The surface that the binder covers on this target, a DUF234 domain-containing protein from Campylobacter, is largely helical. It runs from aromatic and aliphatic side chains near the N-terminus to a segment near the C-terminus, with charged residues interspersed. The starting minibinder has 76 residues and lays its first and third helices across this surface, with smaller contributions from the second helix and a loop.

Target sequence: MRFFFYFIYPNLNLVAMKKHNELIEIIQENLEKYQSFTFELLCKEFLAKKLKVNQVYSFWNYYHEIDLYYHENNFCVLGEVKFKERKICKNILNTLKNKAKQLQIQPNLYVLFSKQGFSKELVLNKERNLLLYTLDDFDFLIKD

Starting binder sequence: MALSKEVIRALAAKAVELVDRYYRRRVEEWAREHGRPPEDPRDFLGPPFGEEGDEELARQFAYLWLRAELAARRAA

All structures and binding effects here are computed rather than measured, and may be mistaken. Substitutions are always in the binder, and each trial modifies the incumbent, the best design so far.

## Trial 1

A12R/A15M/L66M is predicted to impair binding severely, and yields no reliable pose. In helix 1, binder A12 rests against target I24, I27 and Q28, and binder A15 against target F3 and I27. Longer side chains plausibly crowd this close fit, although replacing helix 3's L66, which lies against target L42, F138, L141 and I142, may also contribute.

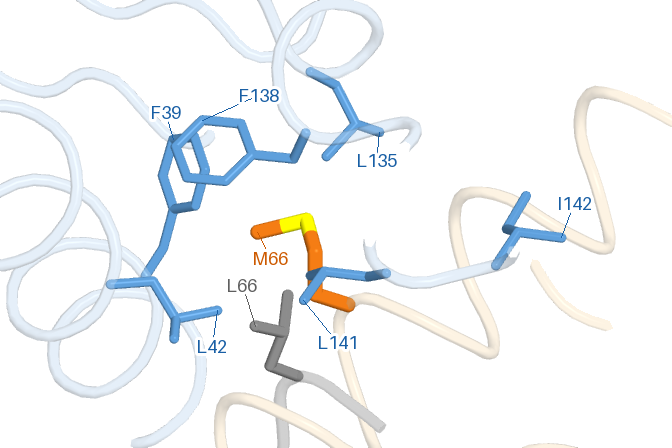
L66M near target L42, F138, L141 and I142, with the old side chain gray, the new one orange and target residues blue. Throughout, dashed lines are the polar contacts of just the one model drawn; the discussion ignores those that don't recur across predictions.

## Trial 2

With Y23R/A58T/Y63H, predicted binding improves. In helix 3, T58 hydrogen-bonds to the backbone of target F3, which alanine only grazed, while H63 keeps tyrosine's hydrogen bond to target E45 but gives up its packing. In helix 1, R23 retains contact with target V15 and A16, though it approaches the like-charged target K18, whose salt bridge to binder D20 disappears. The new hydrogen bond may explain the gain, but no substitution is isolated. All three are carried forward.

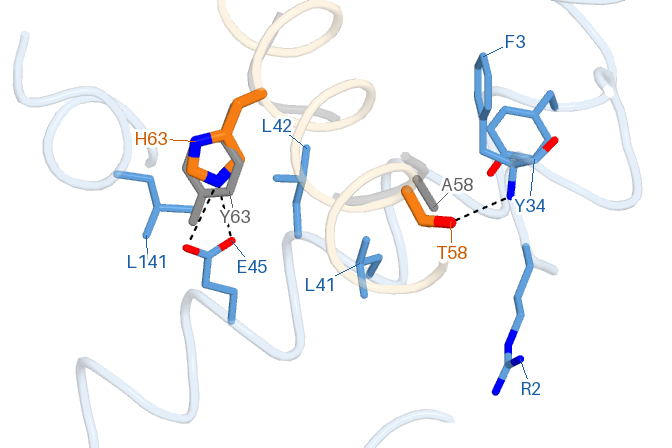
Y63H and A58T near target F3, L42, E45 and L141.

## Trial 3

For A15G/L70E, the computed result is a large loss, with no dependable pose. Glycine removes the methyl group that meets target I27 and may destabilize helix 1. Glutamate replaces a helix 3 leucine lying against target D139 and I142, where a negative charge could be repelled by the aspartate.

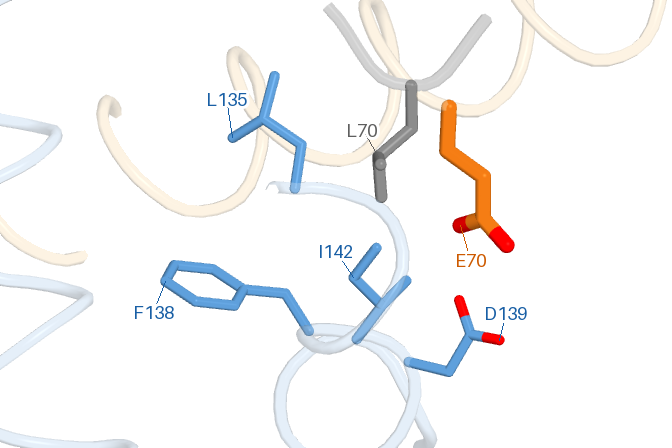
L70E near target D139 and I142.

## Trial 4

The V19I/G46P/P48E variant is predicted to bind about as well as the incumbent, which is retained. Isoleucine at binder position 19 meets the same target residues as valine: F3, I8 and V15. In the loop, position 46 still only brushes target F4, and E48 loses proline's contact with it. These changes appear tolerated, or else offset one another.

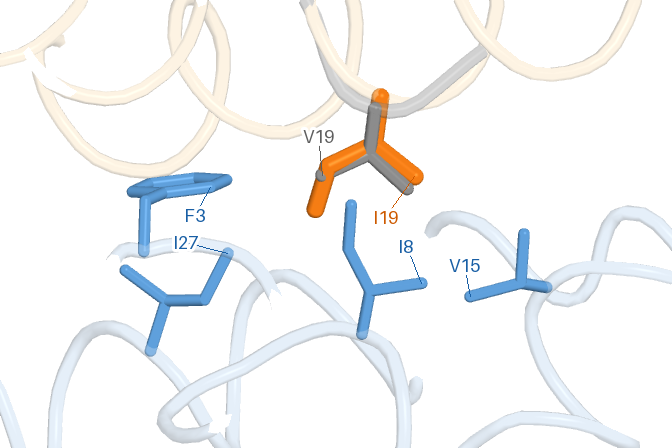
V19I near target F3, I8 and V15.

## Trial 5

R23M/A62D/L70M loosens the modelled hold on the target considerably. Binder D62, in helix 3, exchanges alanine's contact with target L42 for a salt bridge to target R2 and a hydrogen bond to target Y34. Binder M70 adds target L135, whereas M23 keeps only target V15. Binder H63 and W65 lose their hydrogen bonds, suggesting that the new charge disturbs the seating of helix 3.

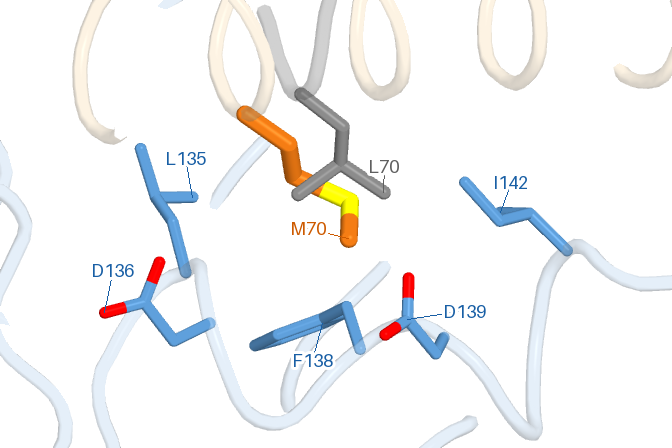
L70M near target L135, D139 and I142.

## Trial 6

L57W/W65L is expected to weaken binding greatly, and no pose is well defined. In helix 3, W65 hydrogen-bonds to target Q35 and spreads across target T38, F39, L42, F83 and L135. Leucine can neither make that bond nor cover that area. Tryptophan at binder position 57 may also be too bulky beside target F3.

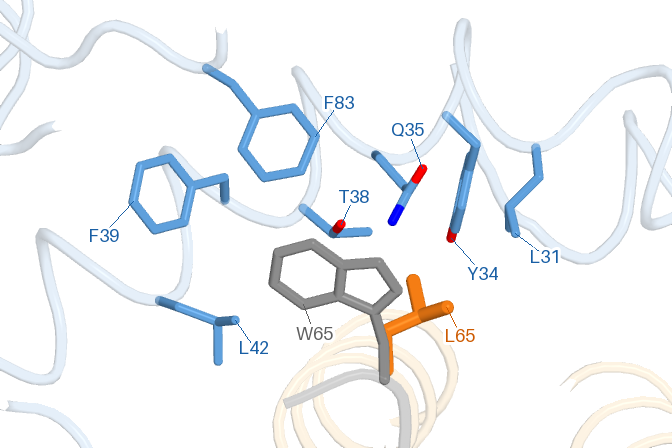
W65L near target Q35, T38, F39, L42 and F83.

## Trial 7

With A12Y/V19D, predicted binding deteriorates sharply. Binder Y12 leaves target I27 and Q28 for target H20 and L23, hydrogen-bonding to the histidine, while binder D19 abandons valine's hydrophobic patch. Binder R9 and L11 lose target Q28 and L31, respectively. Helix 1 seems displaced by the added bulk, the charge, or both.

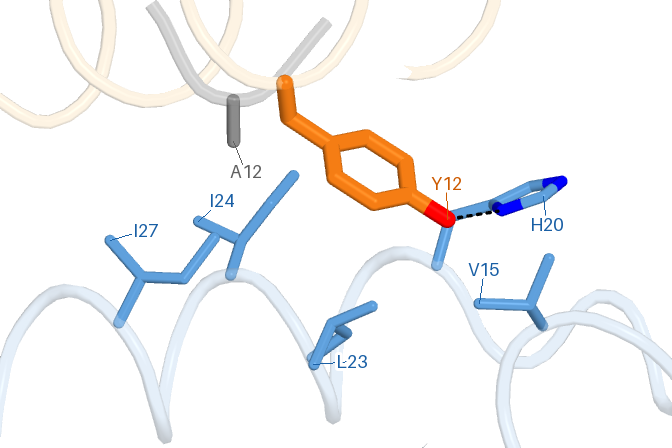
A12Y near target H20, L23 and I24, with the old binder laid onto the new pose.

## Trial 8

For M1W/A15F, the computed outcome is a large loss. The binder's first residue remains marginal to target E85, K115 and Q116. Binder F15 still meets target I27, but binder A12 loses target Q28 and binder V19 loses target I8, consistent with the ring wedging helix 1 away.

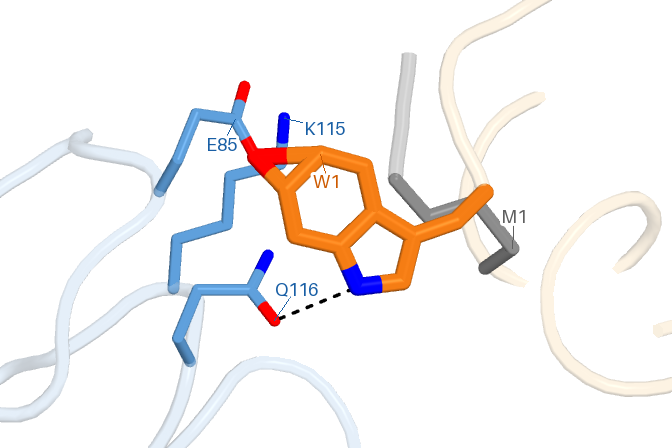
M1W near target E85, K115 and Q116.

## Trial 9

The L45M/D54S/R73Y variant is predicted to bind less well than the incumbent. In helix 2, M45 keeps target L12 but loses target V15 and A16. In helix 3, S54 hydrogen-bonds to the backbone of target M1, where aspartate bonded to that of target F4. Binder Y73 touches target D136 without arginine's salt bridge. Any of these changes could account for the decline.

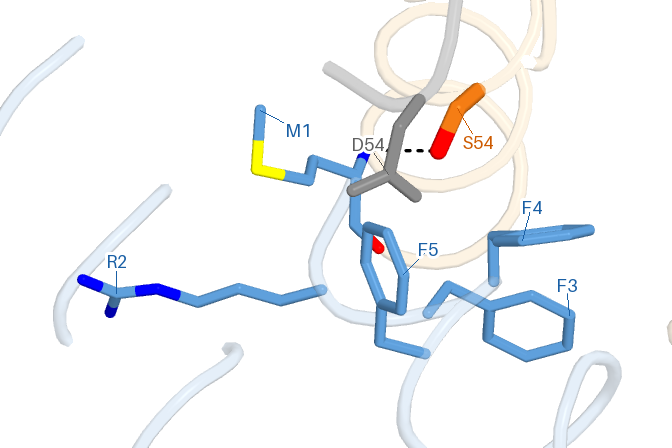
D54S near target M1 and F4.

## Trial 10

K5E/R59D/R73L leaves the predicted hold far looser, without a credible pose. Binder K5 and R59 make only glancing contacts, but acidic replacements would lie near target E25 and E45, respectively, and might be repelled. Leucine at binder position 73 cannot preserve the salt bridge to target D136.

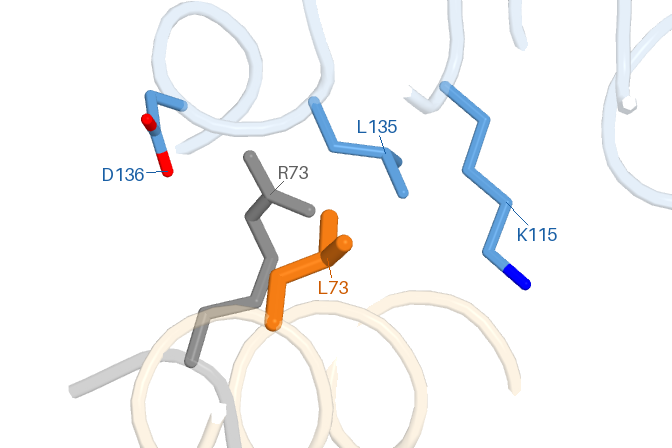
R73L near target L135 and D136, with the variant laid onto the earlier design's pose.

## Trial 11

L45V/T58Y/L66Y is a probable severe impairment in the model, which finds no reliable pose. Valine shortens the helix 2 side chain reaching target L12, V15 and A16. Tyrosines replace both the threonine bonded to the backbone of target F3 and the leucine nestled against target L42 and F138, and may overfill either site.

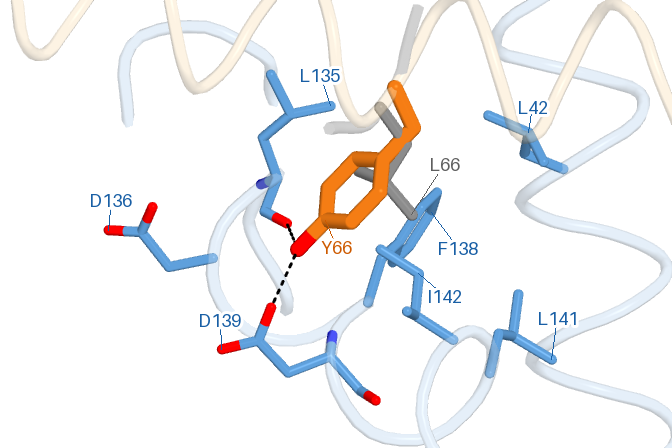
L66Y near target L42, F138, L141 and I142.

## Trial 12

With A62E/R73Y, predicted binding falls steeply, and the pose is uncertain. Tyrosine again removes the charge that pairs with target D136, but trial 9 carries it with a smaller loss. Suspicion therefore falls on the glutamate, which, like aspartate in trial 5, replaces a small nonpolar side chain facing target L42.

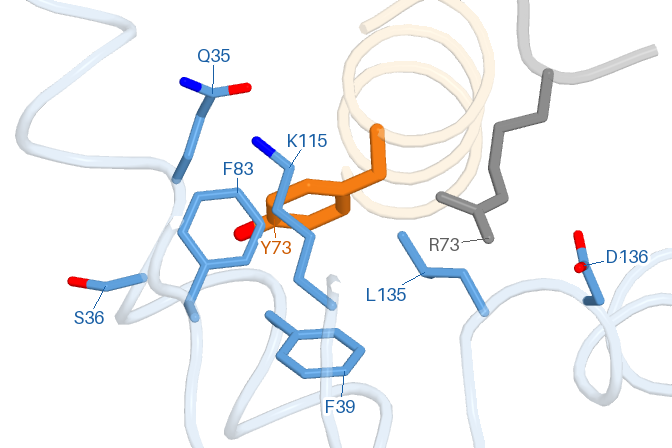
R73Y near target L135 and D136, with the variant laid onto the earlier design's pose.

## Trial 13

For P41L/H63L, the modelled result is a loss relative to the incumbent. In helix 2, L41 drops proline's contact with target A16. Binder L63 forfeits the hydrogen bond to target E45 and only skims target L42, L141 and I142. New salt bridges, from binder E51 to target R2 and binder R59 to target E45, apparently fail to compensate.

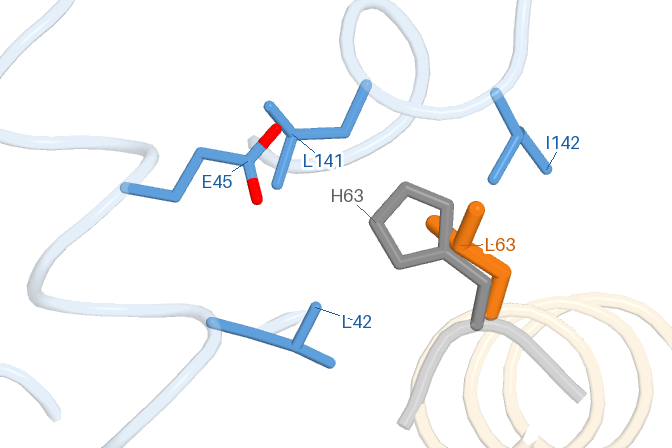
H63L near target L42, E45, L141 and I142.

## Trial 14

The A12D/P41L/H63Y variant is predicted to bind far worse, and has no convincing pose. Tyrosine at binder position 63 is accommodated in the starting design, and P41L accompanies a milder loss in trial 13. The likeliest cause is thus the aspartate, which brings a charge against target I24 and I27.

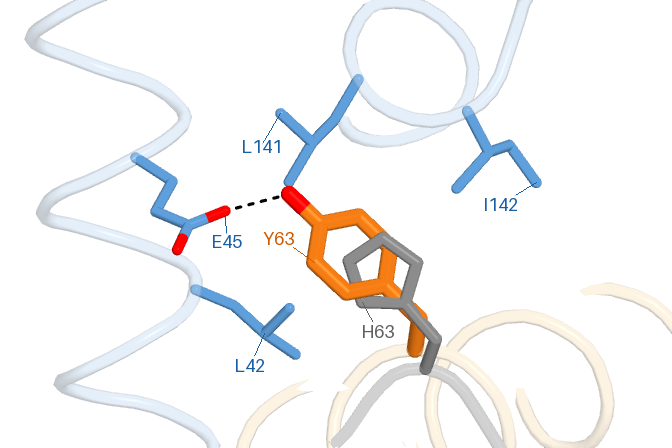
H63Y near target L42, E45 and L141.

## Trial 15

R9H/F61M loosens the computed hold. In helix 1, H9 still touches target I24 and Q28 but loses arginine's hydrogen bond to the glutamine. In helix 3, M61 keeps target F3 but not L31 or Y34, suggesting that a flexible chain fills this site less well than a ring. Binder W65 also loses its bond to target Q35.

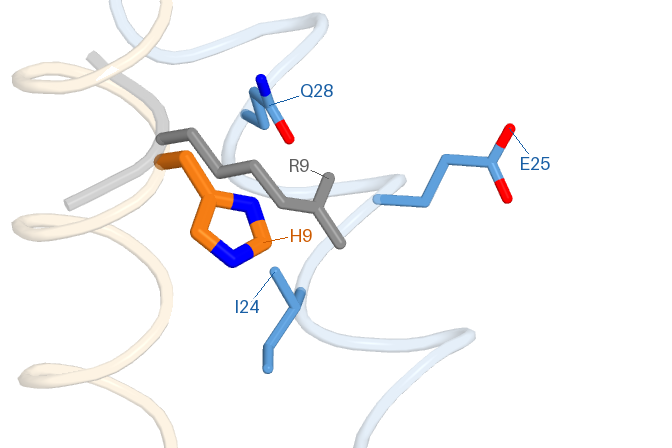
R9H near target I24 and Q28.

## Trial 16

I8K/E55D is a predicted improvement. In helix 1, K8 gives up isoleucine's contact with target Q28, still packs against target L31, and adds a salt bridge to target E32. In helix 3, D55 pairs with target R2, which glutamate scarcely reached. Binder K5 also gains a backbone hydrogen bond with target Q28. Charge complementarity plausibly explains the gain, though neither substitution is tested alone. Both are kept.

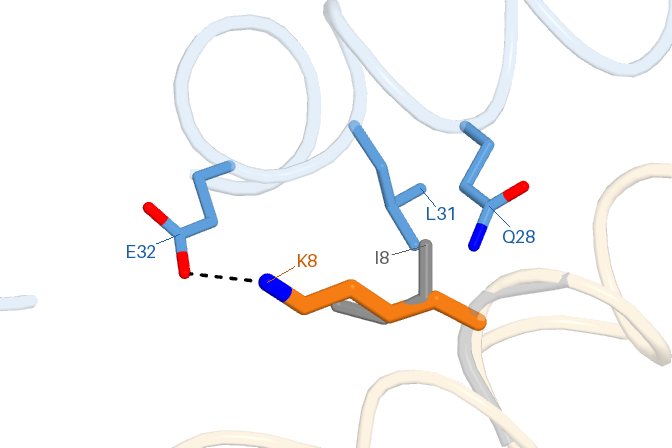
I8K near target Q28, L31 and E32.

## The resulting design

The best design overall, from trial 16, carries I8K/Y23R/E55D/A58T/Y63H. It has a confidently modelled interface and is predicted to bind far better than the starting design.

Final binder sequence: MALSKEVKRALAAKAVELVDRYRRRRVEEWAREHGRPPEDPRDFLGPPFGEEGDDELTRQFAHLWLRAELAARRAA

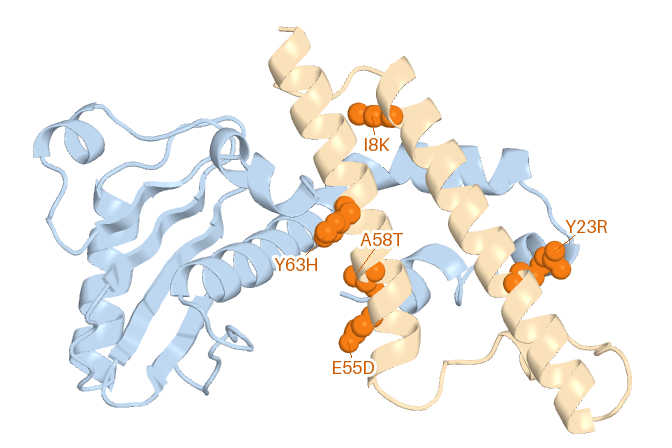
The whole final complex, with the target pale blue, the binder pale orange and side chains that differ from the start as orange spheres.

## What the target wants

Because substitutions are tested in groups, preferences at single positions are inferences. The predictions favor a closely fitted hydrophobic center: alanine at binder positions 12 and 15 against target I24 and I27, alanine at 62 against target L42, and valine or isoleucine at 19. Binder F61 and W65 supply aromatic coverage around target Y34 and F39, while binder L45 and L66 supply aliphatic packing.

Around this center, the predictions favor matched polar partners: binder K8, R9 and R73 for target E32, Q28 and D136, binder D54 and D55 for target R2, and binder T58 and H63 for the target's F3 backbone and E45 side chain. They argue against bulk at binder positions 12 and 15, glycine at 15, acidic residues at 12, 19, 62 and 70, and replacing the binder's F61, W65, L66 or R73 with the alternatives tried.